User: The target is a hemerythrin-like domain-containing protein from Rhodospirillales.

Target sequence: MFPEGGNVMQLNTTQPKTMKPNLADPRWETMAWQDGFGVGNAVIDADHKRLFELFNEFVTAVNAFRADSEIQDVLGELLDYTDTHFDREETLMREHGYPDYAAHKALHDSFVRQLHDVNSALDAGGEKGAFVLGFLAKWLSGHILGVDTKLGAYLRERGVEA

Starting binder: MEEREKAIRRIFYALLGYLVAVAQGEEDIDPEKIDLKLIRETAEELIEAIEEEDEEKLDELLDYKLEKVFGKAAKKVKKAIRKVAKRILKR

Model: All structures and effects on binding here are computational predictions, based on a model's assessment of the interface rather than on measurement.

User: What do Y13D and A21L do? In the binder's first helix, Tyr13 lies against target Glu127 and Phe131, and Ala21 against target Phe135 and Lys138.

Model: The modelled interaction gets much weaker, with no reliable placement of the binder. Aspartate probably sacrifices aromatic packing and repels target Glu127, though the leucine may also contribute.

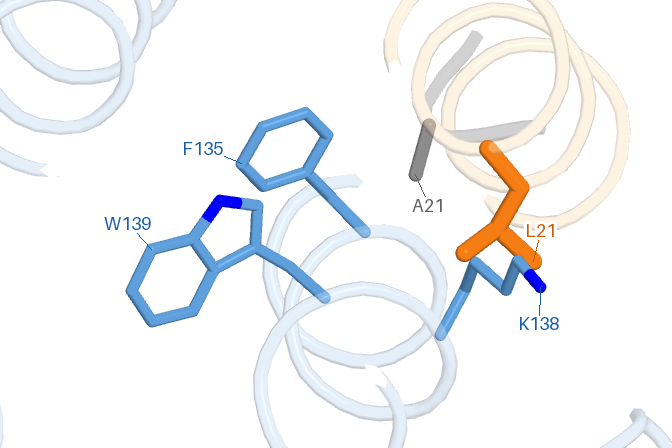
A21L overlaid on the lead's pose, with the old side chain gray, the new one orange, and target Phe135, Lys138 and Trp139 blue. These views use one predicted model apiece and draw its polar contacts as dashes; the text follows the consensus of the predictions, so the two can differ.

User: What about R10T with L16Q? Binder Arg10 hydrogen-bonds to the target's Val62 backbone and touches its Phe65, Gly126 and Ala130. Binder Leu16 meets target Phe131.

Model: By the model, this variant is far less likely to bind. Its position is uncertain, but threonine may lack the necessary reach, and polar glutamine may suit the phenyl ring poorly.

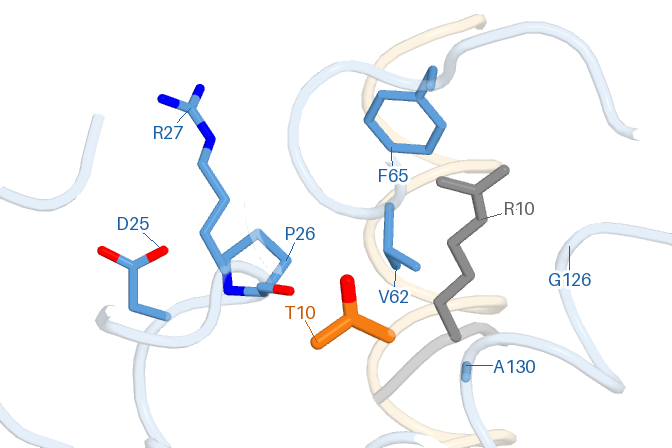
R10T overlaid on the lead's pose, near target Val62, Phe65 and Ala130.

User: And V22A with Q24I? Late in the first helix, binder Val22 touches target Lys138, and binder Gln24 hydrogen-bonds to target Gln114.

Model: The pair is predicted to be strongly deleterious, and no dependable complex emerges. Losing some packing and a hydrogen bond together may be too much for this pose.

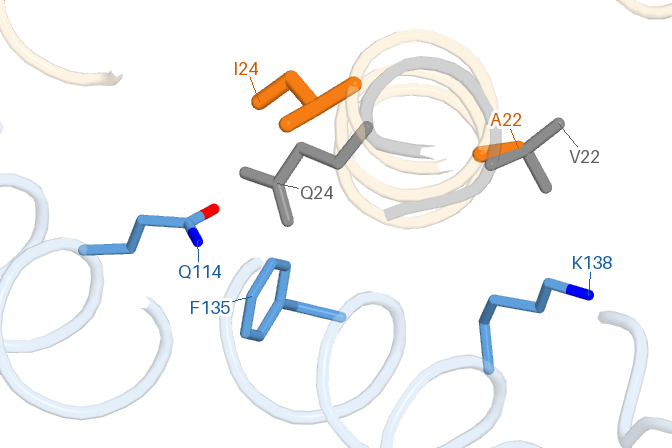
Q24I and V22A overlaid on the lead's pose, near target Gln114, Phe135 and Lys138.

User: What if that valine beside target Lys138 changes alone, as V22P?

Model: Binding becomes far less likely, by the model, which cannot place the binder with confidence. Proline lacks a backbone amide hydrogen and probably distorts the helix.

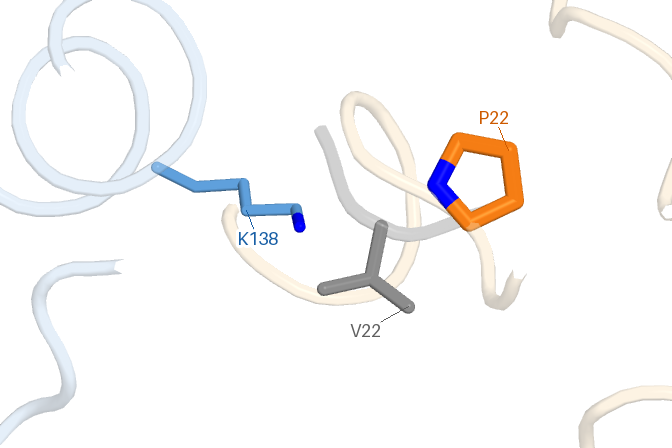
V22P overlaid on the lead's pose, beside target Lys138.

User: How do Y13L and A14L fare? Binder Tyr13 covers target Glu127 and Phe131, while binder Ala14 nestles against target Trp28 and Ala130.

Model: They greatly weaken the modelled interaction, leaving the pose unresolved. Leucine could be a poor substitute for the ring at 13, too bulky at 14, or both.

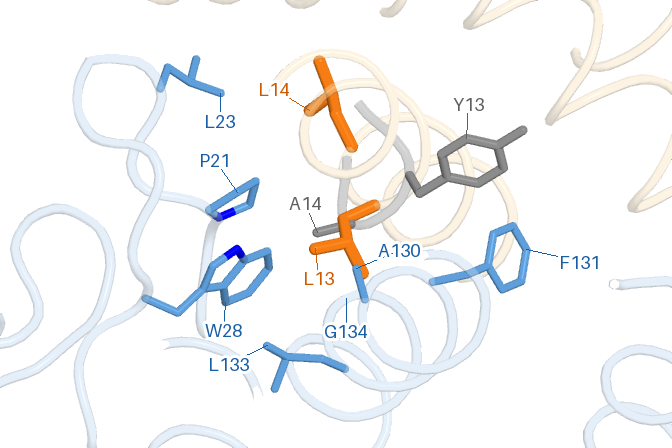
Y13L and A14L overlaid on the lead's pose, near target Trp28, Ala130 and Phe131.

User: What does R10K do to the arginine site by target Val62 and Phe65?

Model: It is predicted to be deleterious, and the binder's placement becomes unreliable. Positive charge alone seems insufficient, perhaps because lysine lacks arginine's flat, hydrogen-bonding end.

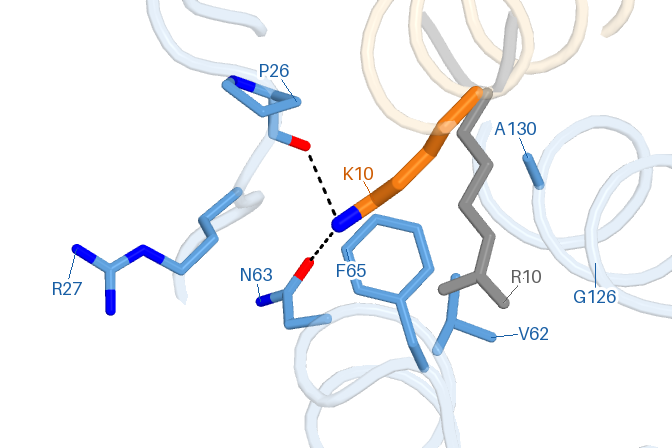
R10K with target Val62, Asn63 and Phe65.

User: And A7R with Y18W? Binder Ala7 grazes target Pro26 and Phe65, and binder Tyr18 rests on target Pro21, Gly134 and Lys138.

Model: The predicted effect is neutral, so the starting design remains the current lead. Arg7 reaches target Phe65, while Trp18 keeps the tyrosine's partners and adds target Lys20 and Trp28. The extra contacts bring no evident gain.

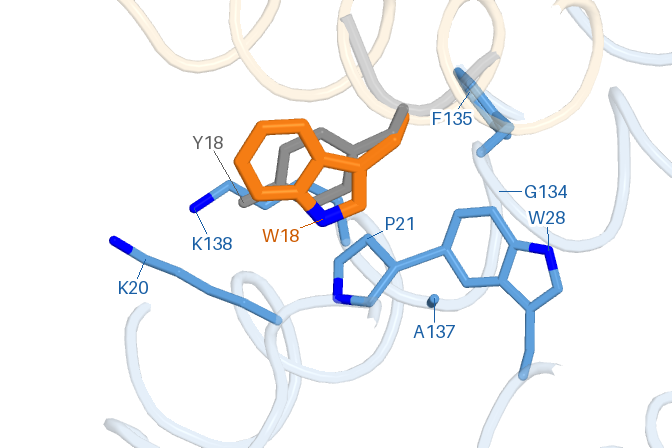
Y18W among target Lys20, Pro21, Trp28 and Lys138.

User: What about Y18D, at the same site between target Pro21 and Lys138?

Model: The modelled interaction gets much weaker, with no trustworthy pose. A short, charged side chain probably cannot cover the surface that either aromatic residue does.

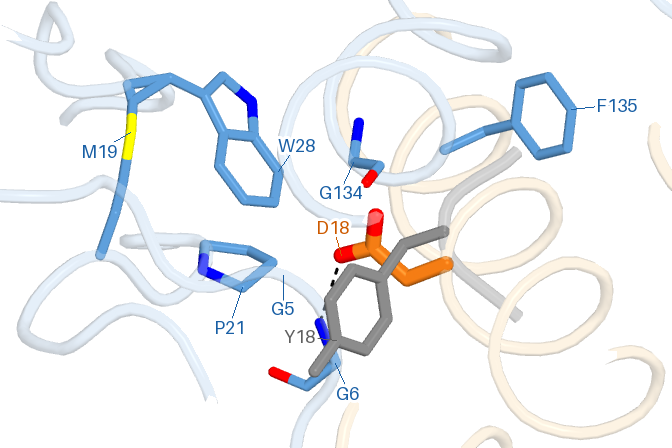
Y18D with target Pro21, Trp28 and Gly134.

User: What happens with G17T and A21F? Binder Gly17 skims target Phe131, Gly134 and Phe135, a turn from binder Ala21 on target Phe135 and Lys138.

Model: The model finds this variant far less likely to bind and gives no clear arrangement. Added bulk may hold the helices apart, though neither mutation is isolated.

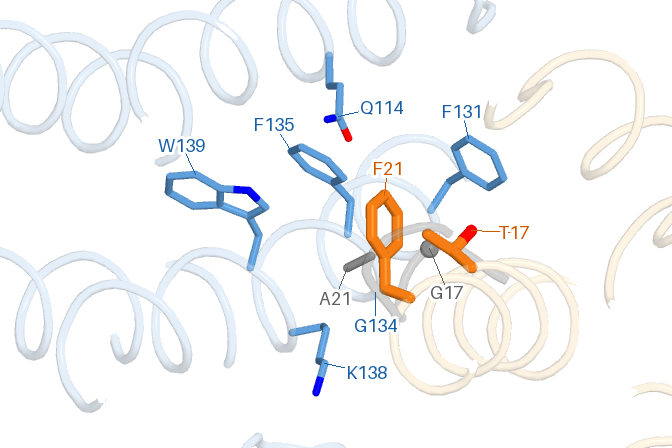
A21F and G17T with target Phe131, Gly134, Phe135 and Lys138.

User: And V20I with K65M? Binder Val20 touches target Phe131 and Phe135. Lys65, in the binder's third helix, has no lasting target contact.

Model: Together they are predicted to be deleterious. Ile20 adds target Gln114, Met65 stays uninvolved, and the binder shifts. Its Tyr13 gains target Leu122, but packing against target Pro21 and Pro26 and the hydrogen bond to target Gln114 disappear, which may outweigh the gains.

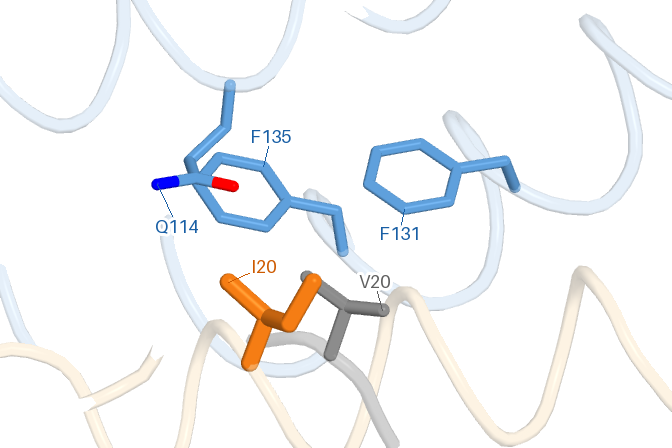
V20I with target Gln114, Phe131 and Phe135.

User: How about V22Y with R87D? Binder Val22 leans on target Lys138, and Arg87, in the binder's fourth helix, brushes target Ala24.

Model: The modelled interaction weakens sharply. Without a reliable pose, it is unclear whether the larger ring or the charge reversal is responsible.

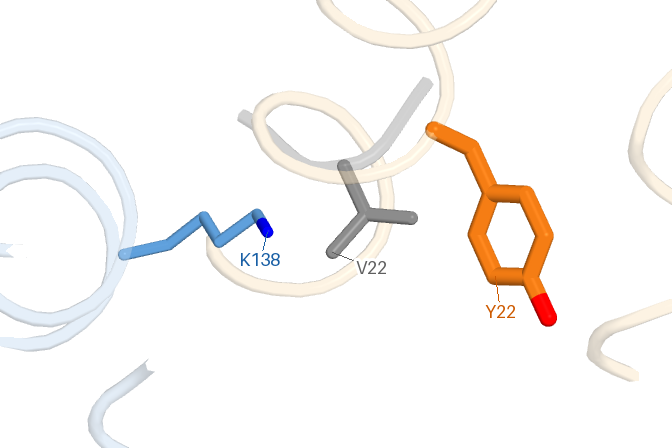
V22Y overlaid on the lead's pose, beside target Lys138.

User: What does A21I do alone, where alanine meets target Phe135 and Lys138?

Model: It is predicted to be strongly deleterious, with no settled binding position. Isoleucine branches right beside the backbone, which probably crowds this close contact.

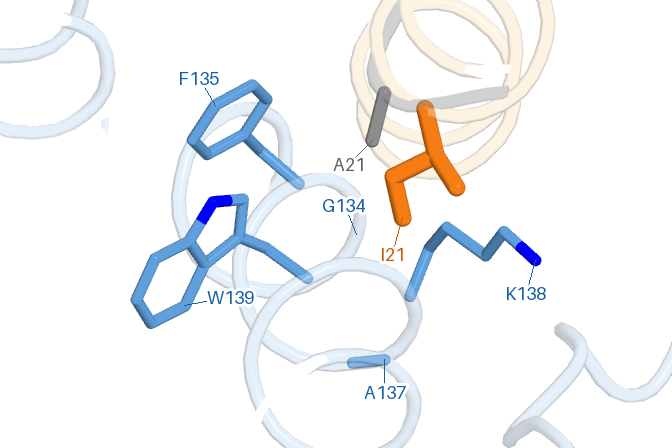
A21I overlaid on the lead's pose, near target Phe135, Lys138 and Trp139.

User: And E32L? Glu32, in a binder loop, forms a salt bridge with target Arg113.

Model: This variant is much less likely to bind, by the model, and its placement is uncertain. Leucine cannot pair with the arginine's charge, so this pose may lose an anchor.

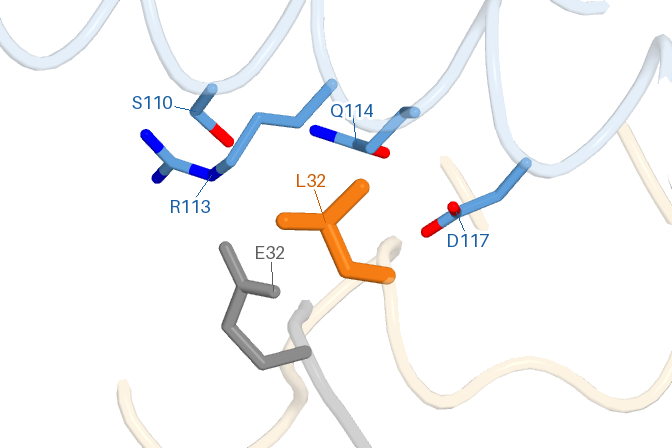
E32L overlaid on the lead's pose, near target Arg113 and Asp117.

User: What about A14G with R40K? Binder Ala14 contacts target Trp28 and Ala130. Arg40, in the binder's second helix, touches target Leu122 and pairs with target Asp123.

Model: The modelled interaction gets stronger, and this becomes the current lead. Lys40 keeps both contacts, while Gly14 only skims the target. The pose shifts, and binder Tyr18 leaves target Pro21. Removing a methyl group may let the helix reseat, but either mutation could account for the gain.

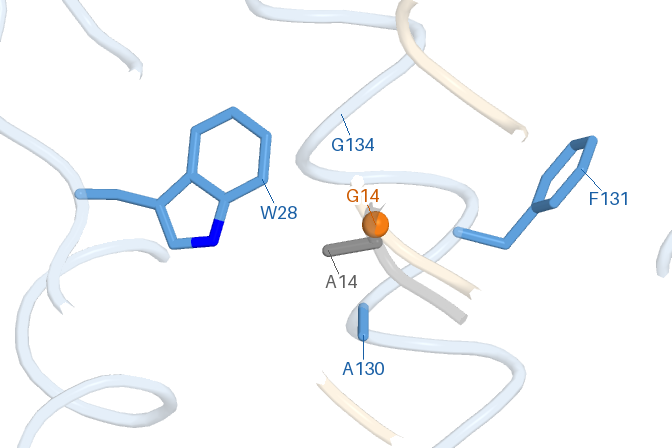
A14G with target Trp28, Ala130, Phe131 and Gly134.

User: What does L15E do? In this lead, binder Leu15 rests against target Met9.

Model: It is predicted to be beneficial and is carried forward. Glu15 lightly touches target Lys20, Pro21 and Trp28. The binder moves, bringing its Ile11 onto target Pro21 and Asn22, while its Gln24 trades the hydrogen bond to target Gln114 for packing. Binder Arg10 loses target Ala130, and binder Val20 loses target Phe135. The nearby lysine may favor glutamate, but the contacts do not clearly explain the gain.

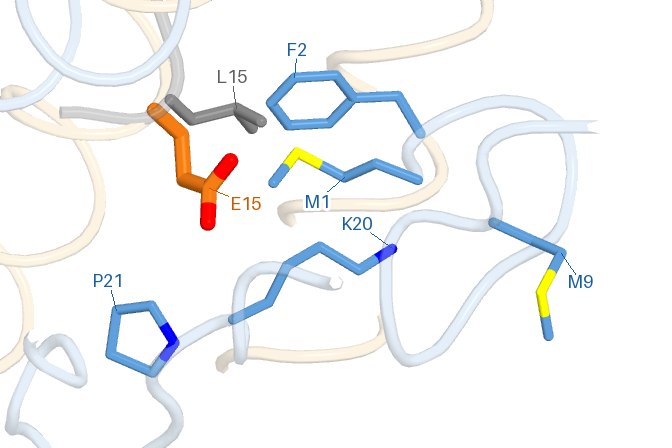
L15E with target Met9, Lys20 and Pro21.

User: And K6R with Q24I? Binder Lys6 has no stable target partner, and binder Gln24 now lies against target Gln114.

Model: By the model, this variant is more likely to bind, making it the current lead. Arg6 reaches target Phe65, and Ile24 keeps target Gln114. Binder Val20 regains target Phe135 and binder Glu26 forms a salt bridge with target Lys138, though binder Ile39 leaves target Phe131. Isoleucine may be acceptable now because position 24 has no hydrogen bond left to lose.

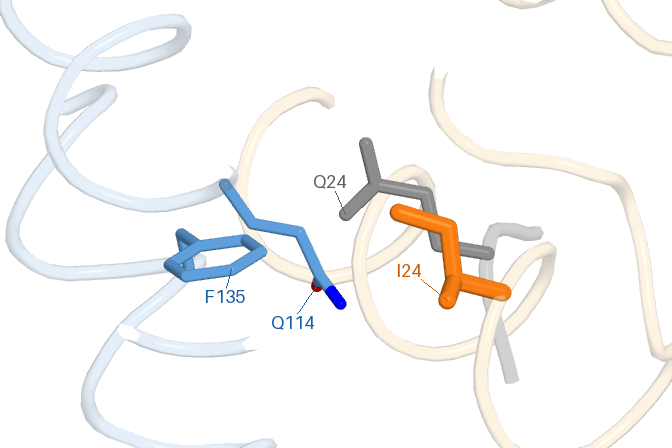
Q24I with target Gln114 and Phe135.

User: How do A21M and V22A fare? Both original residues touch target Lys138, and the alanine also meets target Phe135.

Model: The modelled interaction is essentially unchanged, so the lead stays. Those contacts persist, and Met21 adds target Trp139. The binder's far end gains target Asn22 and Leu23, while its Tyr13 and Lys40 lose target Leu122. Flexible, unbranched methionine may fit where isoleucine does not, although the lead has also changed.

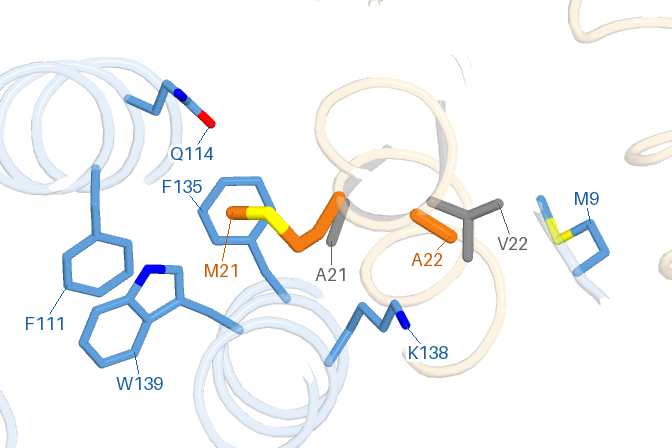
A21M and V22A with target Phe135, Lys138 and Trp139.

User: What about R10Y with V22D? Binder Arg10 still bonds to the target's Val62 backbone and touches its Phe65 and Gly126. Binder Val22 contacts target Lys138.

Model: The pair is predicted to be neutral and is not kept. Tyr10 lies against target Pro26, Trp28, Val62, Phe65 and Ala130 and hydrogen-bonds to target Asn63. Asp22 forms a salt bridge with target Lys138, and binder Ile88 gains target Leu23. These contacts may simply compensate for those replaced.

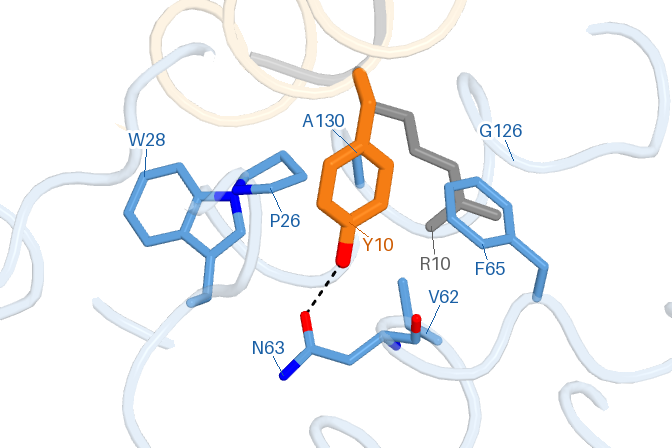
R10Y among target Trp28, Val62, Asn63 and Phe65.

User: Which design is best overall?

Model: The lead carrying K6R, A14G, L15E, Q24I and R40K has a confidently predicted interface and, by the model, is far more likely to bind than the starting design.

Final binder: MEERERAIRRIFYGELGYLVAVAIGEEDIDPEKIDLKLIKETAEELIEAIEEEDEEKLDELLDYKLEKVFGKAAKKVKKAIRKVAKRILKR

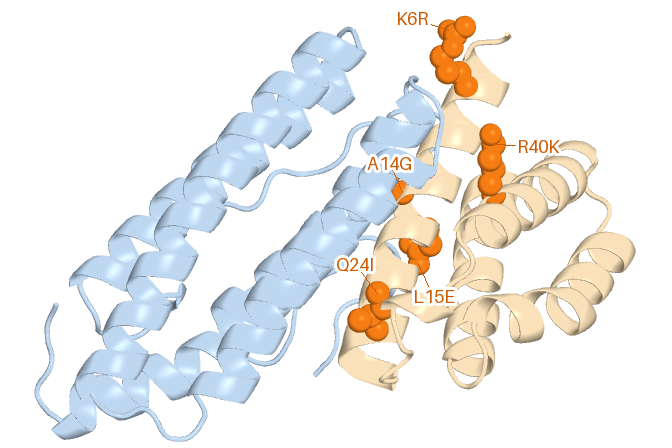
The final complex, with the target pale blue, the binder pale orange and the mutated side chains as orange spheres.

User: What does this target want from a binder?

Model: The predictions favor a helix laid along target Phe131 and Phe135, with aromatic residues at binder positions 13 and 18, hydrophobic ones at 16 and 20, and small ones at 14, 17 and 21, although methionine is tolerated at 21 alongside V22A. Binder position 10 appears to suit a flat, hydrogen-bonding side chain near target Phe65.

Around that core, the favored design pairs binder Arg9 with target Glu127 and binder Glu26 with target Lys138, while the binder's Leu36 and Lys40 add packing from the second helix. Glu15 is predicted to help as a single mutation, whereas Gly14 with Lys40 and Arg6 with Ile24 are supported only as pairs.

In the starting binder, the predictions argue most directly against lysine at 10, aspartate at 18, isoleucine at 21, proline at 22 and leucine in place of Glu32.